# Mutations in a nanobody designed against a metal-dependent hydrolase

Target, a metal-dependent hydrolase (possibly one domain of it): MKLKPLGIGSAFNSQEYGNNSWYFLKNNKIFIIDCGSTVFNTFKEKGLDKYESVNVIITHLHTDHIGSLGTLIEYLFYVKGLKPDIITDIHLKKIYVHY

Starting nanobody, numbered sequentially like the target: QVQLVESGGRLVQTGGSLRLSCAASGDISNTYSVGWFRQAPGKEREFVAAIRWSDDILYYADSVAGRFTISRDNAKNTVALQMNSLKPEDTAIYYCAALKLLSYGDWYAYWGQGTQVTVSS

In silico complex, binder last:
């Protein structure tokens, strides 16, 4: 798994560095880690909307980690006709403890 | 659950105008945006227009931009689609959809039953 940046800033320097966010590719799917306010624009700018399976992992429910999540879901649903999966701590916990 | 009911679909001539309405009832909490899709026979459902609830940001498909206008009436929980300069290729079943975004990243889409628009030459 190779992590690639979508932003490396903190909550207070996101205009210069973008909100902290990373992505990786697996089995022709994109996995995005956090979706702060700058992340949607960077996602589009990098052409990452070409993937038909979009998965967003949310590590914290602060605005610097979810600030553009609604916009991303809206874009993927209306413009791309996709149904992105949003994965939080609760959902990750449920997935990993299934036995 | 939110319920969506479309109305206003009918037969109109090319170049005519038509106004569709989408009435939302039931649990409308956490509605993030409402939009319109359409599906012609034998084709995939396609996006038409959407309006975001919090700030009225509008989205239009390129095929309808400049001809269609989406708007909402908060007092009546309705979203309208004004369709002008109608063409035969606008013939479709028009569906209203509501996008709900909950805390913690959960989201849902809800669909109406559709209203038929037919544009004759």
């Amino acid at each position: 798994m190779k992590l690639k940046p979508l932003g490396i800033g903190s909550a207070f320097n996101s205009q210069e560095y973008g909100n902290n966010s990373w992505y990786f590719l697996k089995n022709n799917k994109i996995f995005i880690i956090d979706c702060g306010s700058t992340v949607f624009n960077t996602f589009k700018e990098k052409g990452l909307d070409k993937y038909e399976s979009v998965n967003v992992i949310i590590t914290h429910l602060h605005t610097d980690h979810i600030g553009s999540l609604g916009t991303l879901i809206e874009y993927l649903f209306y413009v791309k006709g996709l149904k992105p999966d949003i994965i939080t701590d609760i959902h990750l916990k449920k997935i990993y403890v299934h036995y | 659950q939110v319920q969506l009911v479309e109305s206003g679909g009918r037969l109109v001539q090319t170049g005519g105008s038509l106004r569709l309405s989408c009435a939302a009832s039931g649990d409308i909490s956490n509605t993030y945006s409402v939009g319109w899709f359409r599906q012609a026979p034998g084709k995939e459902r396609e996006f038409v227009a959407a309006i975001r609830w919090s700030d009225d940001i509008l989205y239009y498909a390129d095929s309808v931009a400049g001809r269609f206008t989406i708007s909402r009436d908060n007092a009546k929980n309705t979203v309208a689609l004004q369709m002008n300069s109608l063409k035969p290729e606008d013939t479709a079943i028009y569906y209203c959809a509501a996008l709900k975004l909950l805390s913690y990243g959960d989201w849902y889409a809800y669909w109406g039953q559709g209203t038929q628009v037919t544009v004759s030459s």

All structures and effects on binding were computed rather than measured, each outcome reflecting how a prediction model rated the interface.

## Round 1: Ala97Arg/Leu101Phe/Tyr104Arg/Asp106Glu

In the binder's CDR3, Ala97 grazed target Tyr78, Leu101 grazed target Gly70 and Ile73, Tyr104 rested on target Leu61, and Asp106 had no stable partner. Predicted binding was sharply reduced, and the starting design remained the current lead. The variant could not be placed reliably on the target, leaving the responsible mutation unidentified.

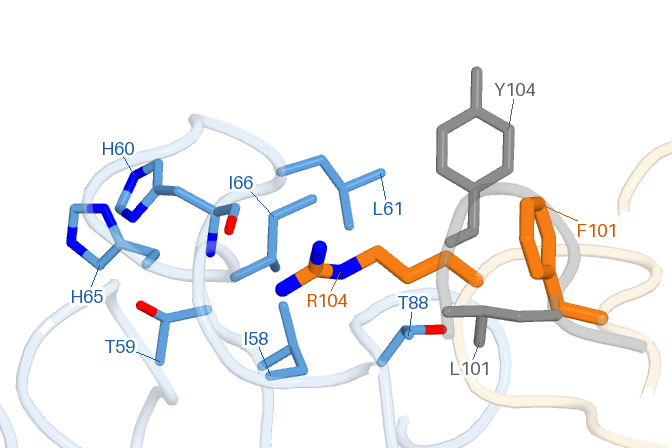
Tyr104Arg/Leu101Phe overlaid on the earlier pose, with old side chains gray, new ones orange and target residues, including Ile58, Leu61 and Ile66, blue. The close-ups each come from a single predicted structure, whose polar contacts are dashed; a bond that most other predictions lack is treated as absent in the text.

## Round 2: Thr31Ile

Thr31, in the binder's CDR1, made no lasting contact with the target. The mutation improved predicted binding and was carried forward. Ile31 also lacked a partner, although binder Leu99 gained packing against target Phe77. The benefit may have been indirect, perhaps through the conformation of CDR1.

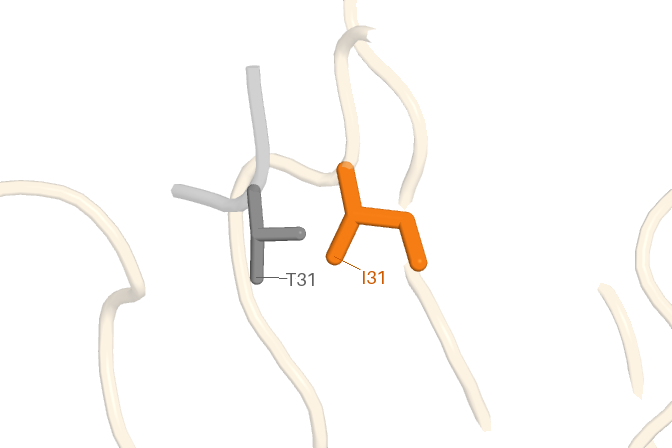
Thr31Ile, with no target residue near enough to draw.

## Round 3: Leu101Val/Gly105Thr

Both CDR3 residues touched the target only lightly, Leu101 at Gly70 and Ile73, and Gly105 at Leu69, Ile73 and Ile86. The variant was predicted to bind far worse than the current lead and was discarded. No reliable pose emerged. A branched threonine may have crowded a position suited to glycine, but the two mutations were not separated.

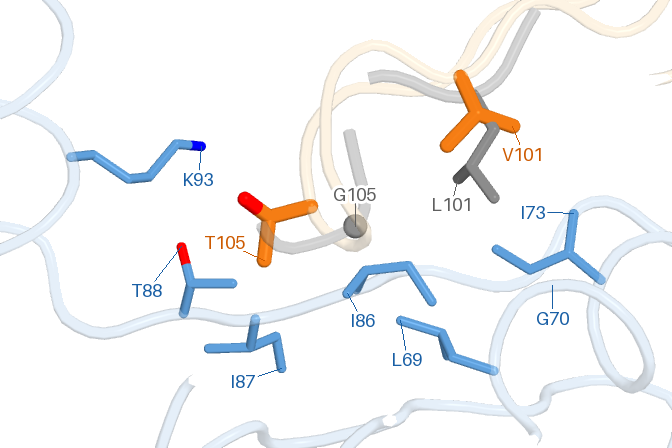
Gly105Thr/Leu101Val overlaid on the earlier pose, near target Leu69, Gly70, Ile73 and Ile86.

## Round 4: Asp55Gly/Leu58Phe

Neither Asp55 nor Leu58, in the binder's CDR2, consistently reached the target. The variant was superior by the score and became the current lead. The new residues made no stable contacts either. Elsewhere, binder Arg52 gained packing on target Glu74 as binder Tyr59 lost it, and binder Leu99 reached target Tyr78. The pair may have helped other residues settle against the target helix.

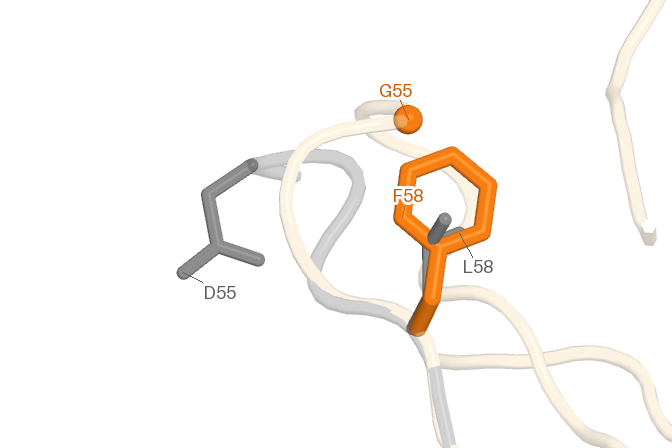
Asp55Gly/Leu58Phe, with the old binder overlaid on the new pose and no target residue close enough to show.

## Round 5: Val34Gln/Ala50Ile/Arg52Lys/Tyr104Ile

Binder Val34 (CDR1) grazed target Tyr78, and Ala50 (CDR2) packed against it. Binder Arg52 hydrogen-bonded to target Thr71 and formed a salt bridge with Glu74, while binder Tyr104 lay on target Leu61. Together the mutations were predicted to be very harmful, and none was kept. No dependable complex was obtained. Larger side chains at binder positions 34 and 50 may have left too little room for target Tyr78.

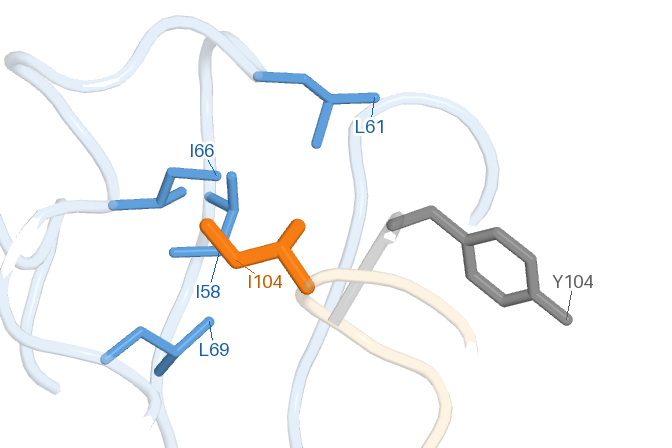
Tyr104Ile overlaid on the earlier pose, with target Ile58, Leu61, Ile66 and Leu69.

## Round 6: Asn30Gly/Leu101Val/Tyr104Ala/Gly105Ser

Binder Asn30 (CDR1) had no regular partner. In CDR3, Leu101 and Gly105 skimmed the surface around target Ile73, and Tyr104 met target Leu61. Predicted binding was reduced, so the current lead stood. Ala104 packed against target Tyr96 and Ser105 against target Ile86, but Gly30 and Val101 had no stable contacts, and binder Trp107 lost target Phe77. That lost aromatic packing may have outweighed the gains.

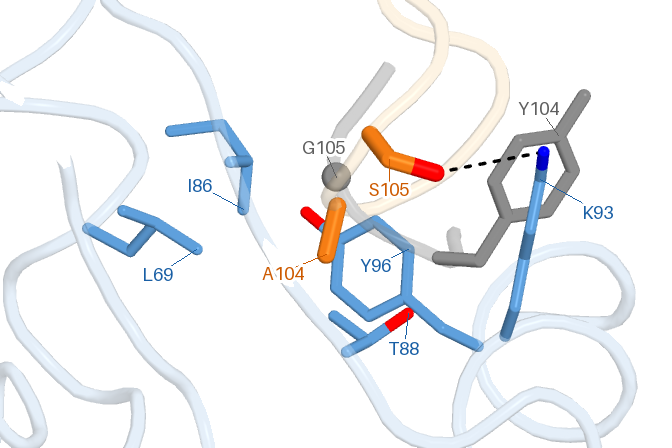
Tyr104Ala/Gly105Ser, with the old binder overlaid on the new pose near target Leu69, Ile86 and Tyr96.

## Round 7: Tyr32Phe/Arg52Lys/Trp53Arg/Leu101Phe

These mutations spanned all three CDRs. Binder Tyr32 packed against target Gly70 and Glu74, and binder Arg52 bonded to target Thr71 and Glu74. Trp53 had no steady partner, and Leu101 only brushed target Gly70 and Ile73. The variant was predicted to bind better, and all four mutations were carried forward.

In a shifted pose, Phe101 lay against target Leu69, Ile73, Leu92, Ile95 and Tyr96. Phe32 covered target Gly70 and Ile73, Lys52 preserved the hydrogen bond and salt bridge, and Arg53 reached target Tyr96. Binder Gly35 replaced Ser33 in making a backbone hydrogen bond to target Tyr78. Target Glu74 gained packing from binder Ser33 and Phe58 but lost its hydrogen bond with binder Tyr59, and binder Ala97 left target Phe77.

Filling a hydrophobic patch with the Phe101 ring plausibly helped, but this round could not apportion credit, and the same mutation had been part of the harmful set in round 1.

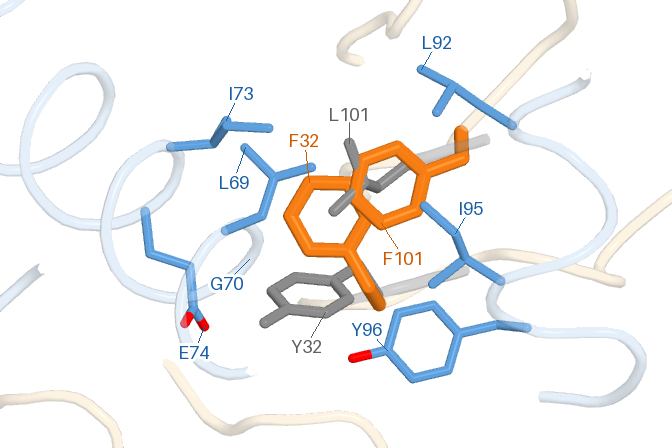
Leu101Phe/Tyr32Phe, with the old binder overlaid on the new pose near target Leu69, Gly70, Ile73, Leu92, Ile95 and Tyr96.

## Round 8: Ile28Thr

Binder Ile28, in CDR1, had no persistent target contact. Predicted binding was essentially unchanged, and the mutation was not adopted. Thr28 likewise had no partner, suggesting that this position tolerated either a hydrophobic or a small polar side chain.

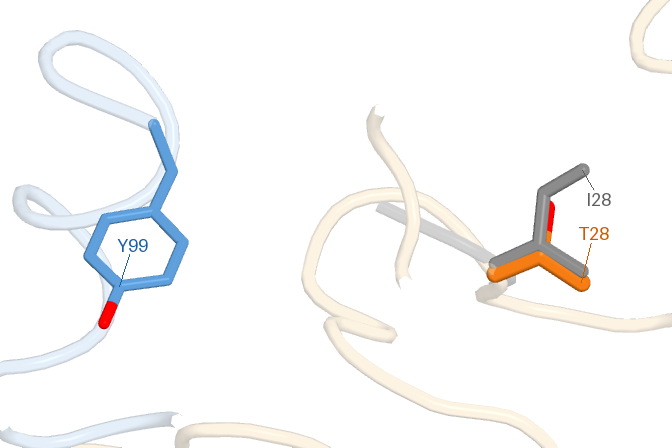
Ile28Thr, shown with target Tyr99.

## Round 9: Asp27Gly/Ile51Phe/Leu99Pro/Phe101Tyr

Binder Asp27 (CDR1) and Ile51 (CDR2) grazed target Lys93 and Glu74, respectively. In CDR3, Leu99 packed against target Glu74, Phe77 and Tyr78, and Phe101 occupied the hydrophobic patch. Far inferior by the score, the variant was dropped. Its placement was uncertain. Proline may have distorted CDR3, or the tyrosine hydroxyl may have suited the nonpolar patch poorly.

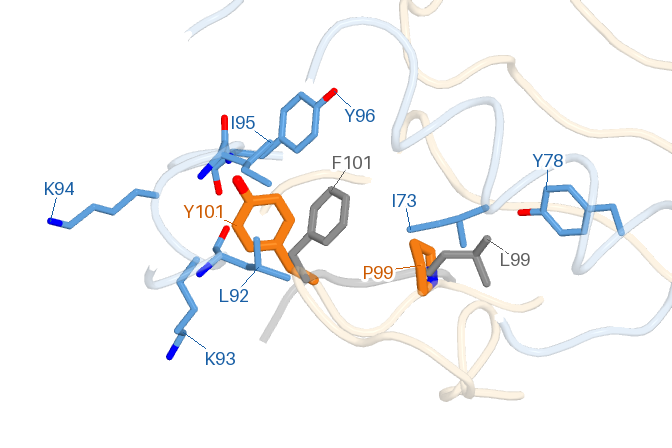
Phe101Tyr/Leu99Pro overlaid on the earlier pose, near target Ile73, Tyr78, Leu92 and Tyr96.

## Round 10: Ser29Asp/Phe32Trp/Leu99Tyr/Tyr104Trp

In the binder, Ser29 had no stable partner, Phe32 and Leu99 lay along the target helix spanning Gly70 to Tyr78, and Tyr104 now rested on target Asp89, Ile90 and His91. Predicted binding was greatly reduced, and the current lead was retained. No trustworthy pose was found. Enlarging three interface residues at once may have overfilled the available space.

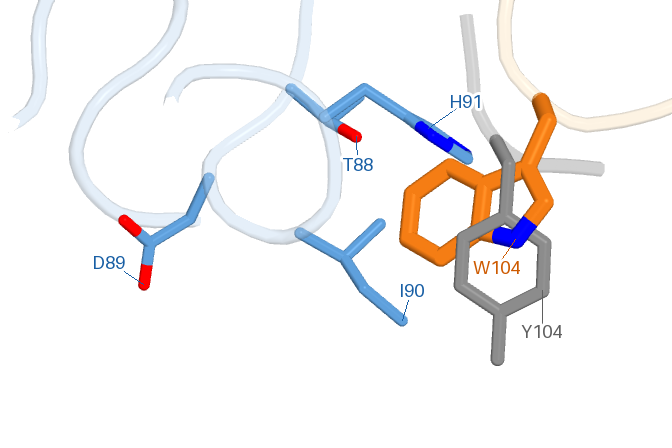
Tyr104Trp beside target Thr88, Asp89, Ile90 and His91.

## Round 11: Tyr59Glu

Binder Tyr59 (CDR2) had lacked a steady contact since losing target Glu74 in round 7. The mutation was predicted to be harmless but offered no clear gain and was not kept. The pose shifted, and Glu59 found no partner. The tyrosine had apparently become dispensable.

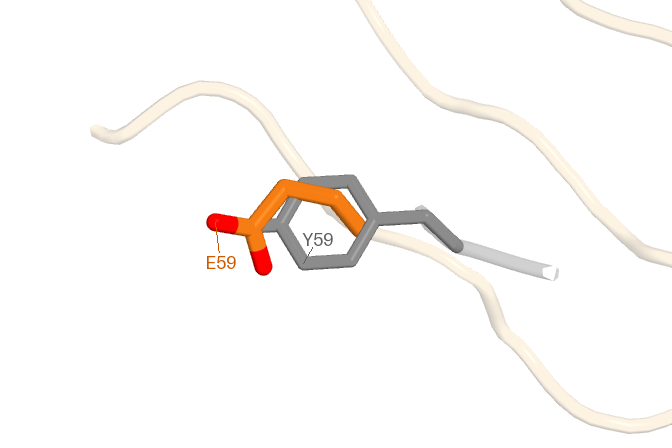
Tyr59Glu, with no target residue within drawing distance.

## Round 12: Gly35Leu/Arg53Ser/Leu102Ala/Tyr104Trp

The backbones of binder Gly35 and Leu102 hydrogen-bonded to target Tyr78 and the Lys93 backbone, respectively. Binder Arg53 touched target Tyr96, and binder Tyr104 covered target Asp89 to His91. The variant was predicted to bind much worse and was set aside. Without a credible pose the cause remained unclear, although Leu35 could have crowded target Tyr78.

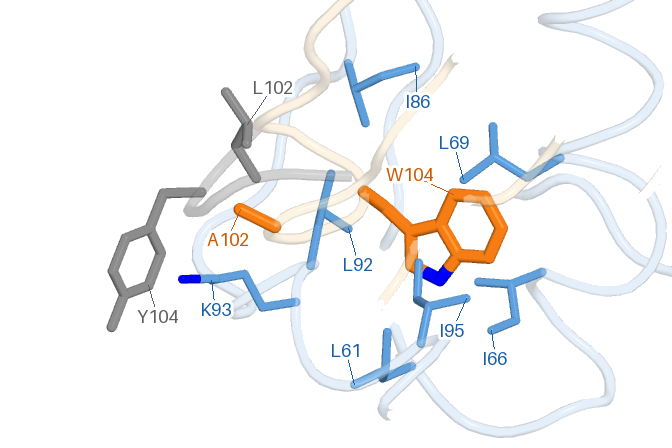
Tyr104Trp/Leu102Ala overlaid on the earlier pose, near target Leu61, Leu69, Leu92 and Lys93.

## Round 13: Phe32Leu/Tyr104Ile

Binder Phe32 lay on target Gly70 and Ile73, and binder Tyr104 on the target loop at Asp89 to His91. Replacing both rings reduced predicted binding severely, and neither mutation was kept.

The pose shifted, bringing Ile104 against target Ile58, Leu61, Ile66, Leu69, Thr88 and Tyr96, while Leu32 merely grazed target Glu74. Binder Phe101 lost target Leu69, and the backbone bond to target Tyr78 reverted from binder Gly35 to Ser33. Extensive new packing at one position apparently could not offset poorer seating elsewhere.

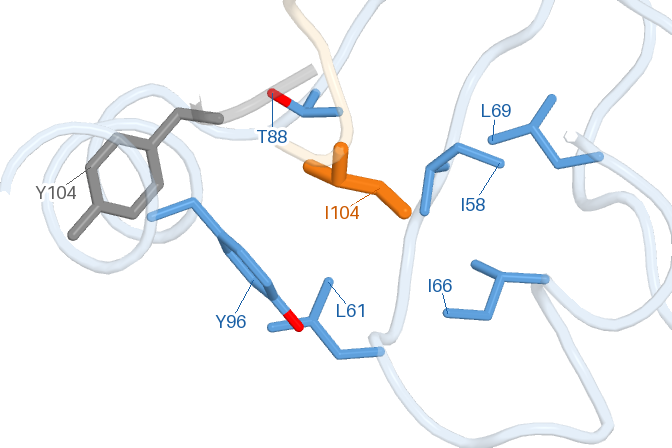
Tyr104Ile, with the old binder overlaid on the new pose near target Ile58, Leu61, Ile66 and Leu69.

## Round 14: Phe101Gly

Binder Phe101 spanned target Leu69, Ile73, Leu92, Ile95 and Tyr96. The glycine variant was inferior by the score and was not adopted. Gly101 only brushed target Lys93, Tyr96 and Val97, and binder Tyr104 lost target Ile90. This single mutation showed that Phe101 contributed to predicted binding, probably by burying nonpolar surface between two target helices.

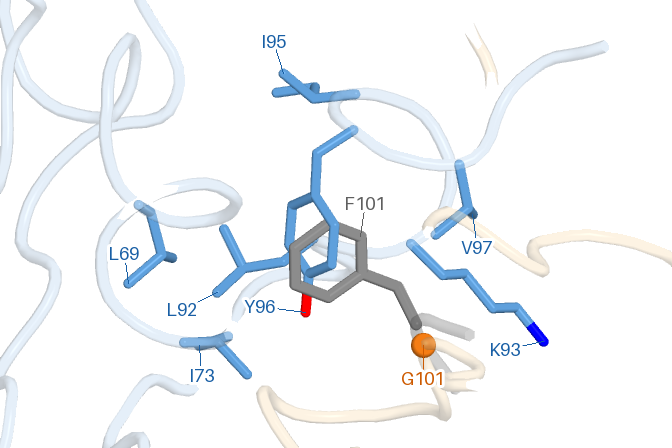
Phe101Gly among target Leu69, Ile73, Leu92, Ile95 and Tyr96.

## Round 15: Lys52Gln/Leu99Phe

Binder Lys52 hydrogen-bonded to target Thr71 and paired with the charge of Glu74, while binder Leu99 contacted target Glu74, Phe77 and Tyr78. The pair was predicted to be strongly harmful, leaving the current lead in place. The complex could not be modelled with confidence. Neutral glutamine would have forfeited the salt bridge, and Phe99 may have been too bulky.

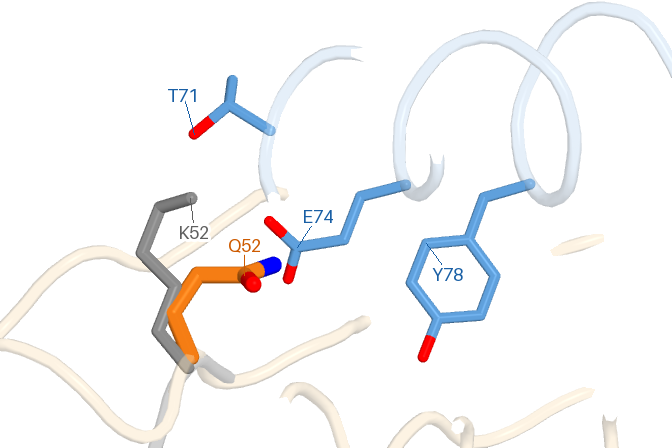
Lys52Gln overlaid on the earlier pose, with target Thr71, Glu74 and Tyr78.

## Round 16: Ile31Tyr/Leu99His

Binder Ile31 had no direct partner, whereas Leu99 sat against target Glu74, Phe77 and Tyr78. Predicted binding was much reduced, and the variant was discarded. It took a different pose, with Tyr31 still unpartnered. His99 packed against target Phe77 and Tyr78 and hydrogen-bonded to the latter, but no longer packed against Glu74. A polar ring may have fitted less well than leucine, although Tyr31 could also have contributed.

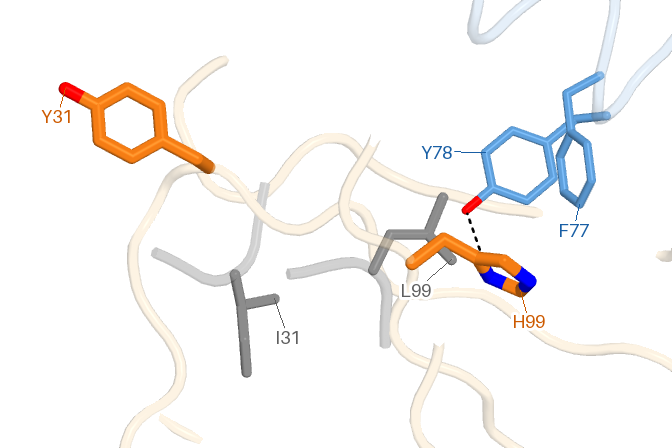
Leu99His/Ile31Tyr, with the old binder overlaid on the new pose beside target Phe77 and Tyr78.

## Round 17: Asp27Tyr/Asn30Leu/Gly35Asn/Tyr104Ile

Binder Asp27 grazed target Lys93, while binder Asn30 hydrogen-bonded to that residue's backbone and packed against target Lys93 and Tyr96. Binder Gly35 bonded to target Tyr78, and Tyr104 covered target Asp89 to His91. The combination was far inferior by the score and was rejected. It yielded no reliable pose. Losing the Asn30 amide, or adding a side chain at position 35, may have disrupted the hydrogen bonds made by CDR1.

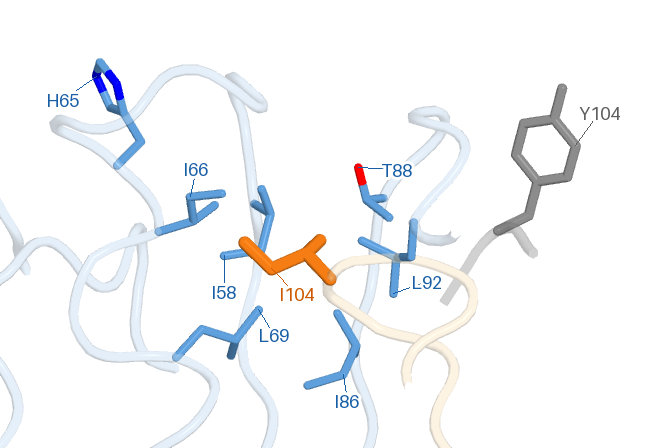
Tyr104Ile overlaid on the earlier pose, near target Ile58, Ile66, Leu69 and Ile86.

## Round 18: Gly105Ser

Binder Gly105, in CDR3, lightly touched target Ile86, Thr88, Ile90 and Leu92. The serine variant was predicted to bind far worse and was not kept. Ser105 packed against target Ile86, but the pose shifted. Binder Phe32 lost target Gly70 and Ile73, and binder Ser33 lost packing on target Glu74 while regaining its backbone bond to Tyr78. Consistent with rounds 3 and 6, the position seemed to need glycine's small size or backbone freedom.

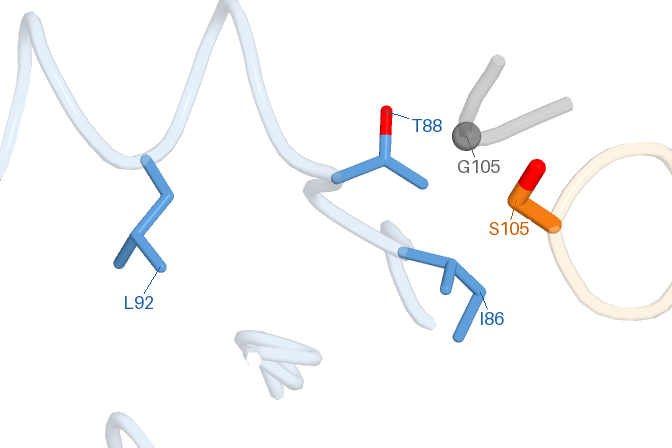
Gly105Ser beside target Ile86, Thr88 and Leu92.

## Final design: Thr31Ile/Tyr32Phe/Arg52Lys/Trp53Arg/Asp55Gly/Leu58Phe/Leu101Phe

The best design combined the mutations from rounds 2, 4 and 7. It was predicted to bind far better than the starting nanobody, and its interface was modelled with moderate confidence.

Final sequence: QVQLVESGGRLVQTGGSLRLSCAASGDISNIFSVGWFRQAPGKEREFVAAIKRSGDIFYYADSVAGRFTISRDNAKNTVALQMNSLKPEDTAIYYCAALKFLSYGDWYAYWGQGTQVTVSS

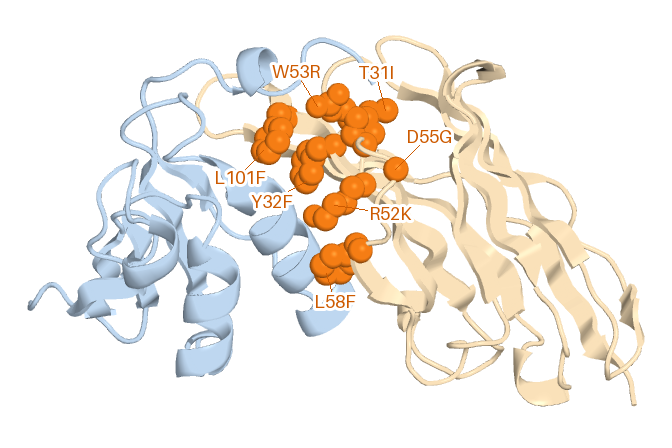
The whole final complex, with the target pale blue, the binder pale orange and side chains differing from the start as orange spheres.

## What the predictions favored

The predictions favored hydrophobic cover for target Ile73, Phe77 and Tyr78. The binder supplied it through framework Phe37, Phe47 and Trp111 and loop residues Phe32, Ala50, Phe58, Leu99, Trp107 and Ala109, although none was tested alone. A nonpolar ring at binder position 101, reaching from target Leu69 and Ile73 to Leu92, Ile95 and Tyr96, had direct support, as did glycine at position 105.

The favored designs also held a positive residue at binder position 52 against target Thr71 and Glu74, and a small hydrogen-bonding serine at position 33 against target Glu74 and Tyr78. In the final model, binder Asn30 and Leu102 bonded to the target backbone at Lys93, and Trp107 did so at Pro84.

The predictions argued against adding a side chain at binder Gly105. Every variant replacing binder Gly35, Leu99 or Tyr104 also fared worse, though always alongside other mutations, whereas positions 28 and 59 tolerated the changes tried. Overall, the predictions favored preserving the fit along the target helix over gaining new contacts at its expense.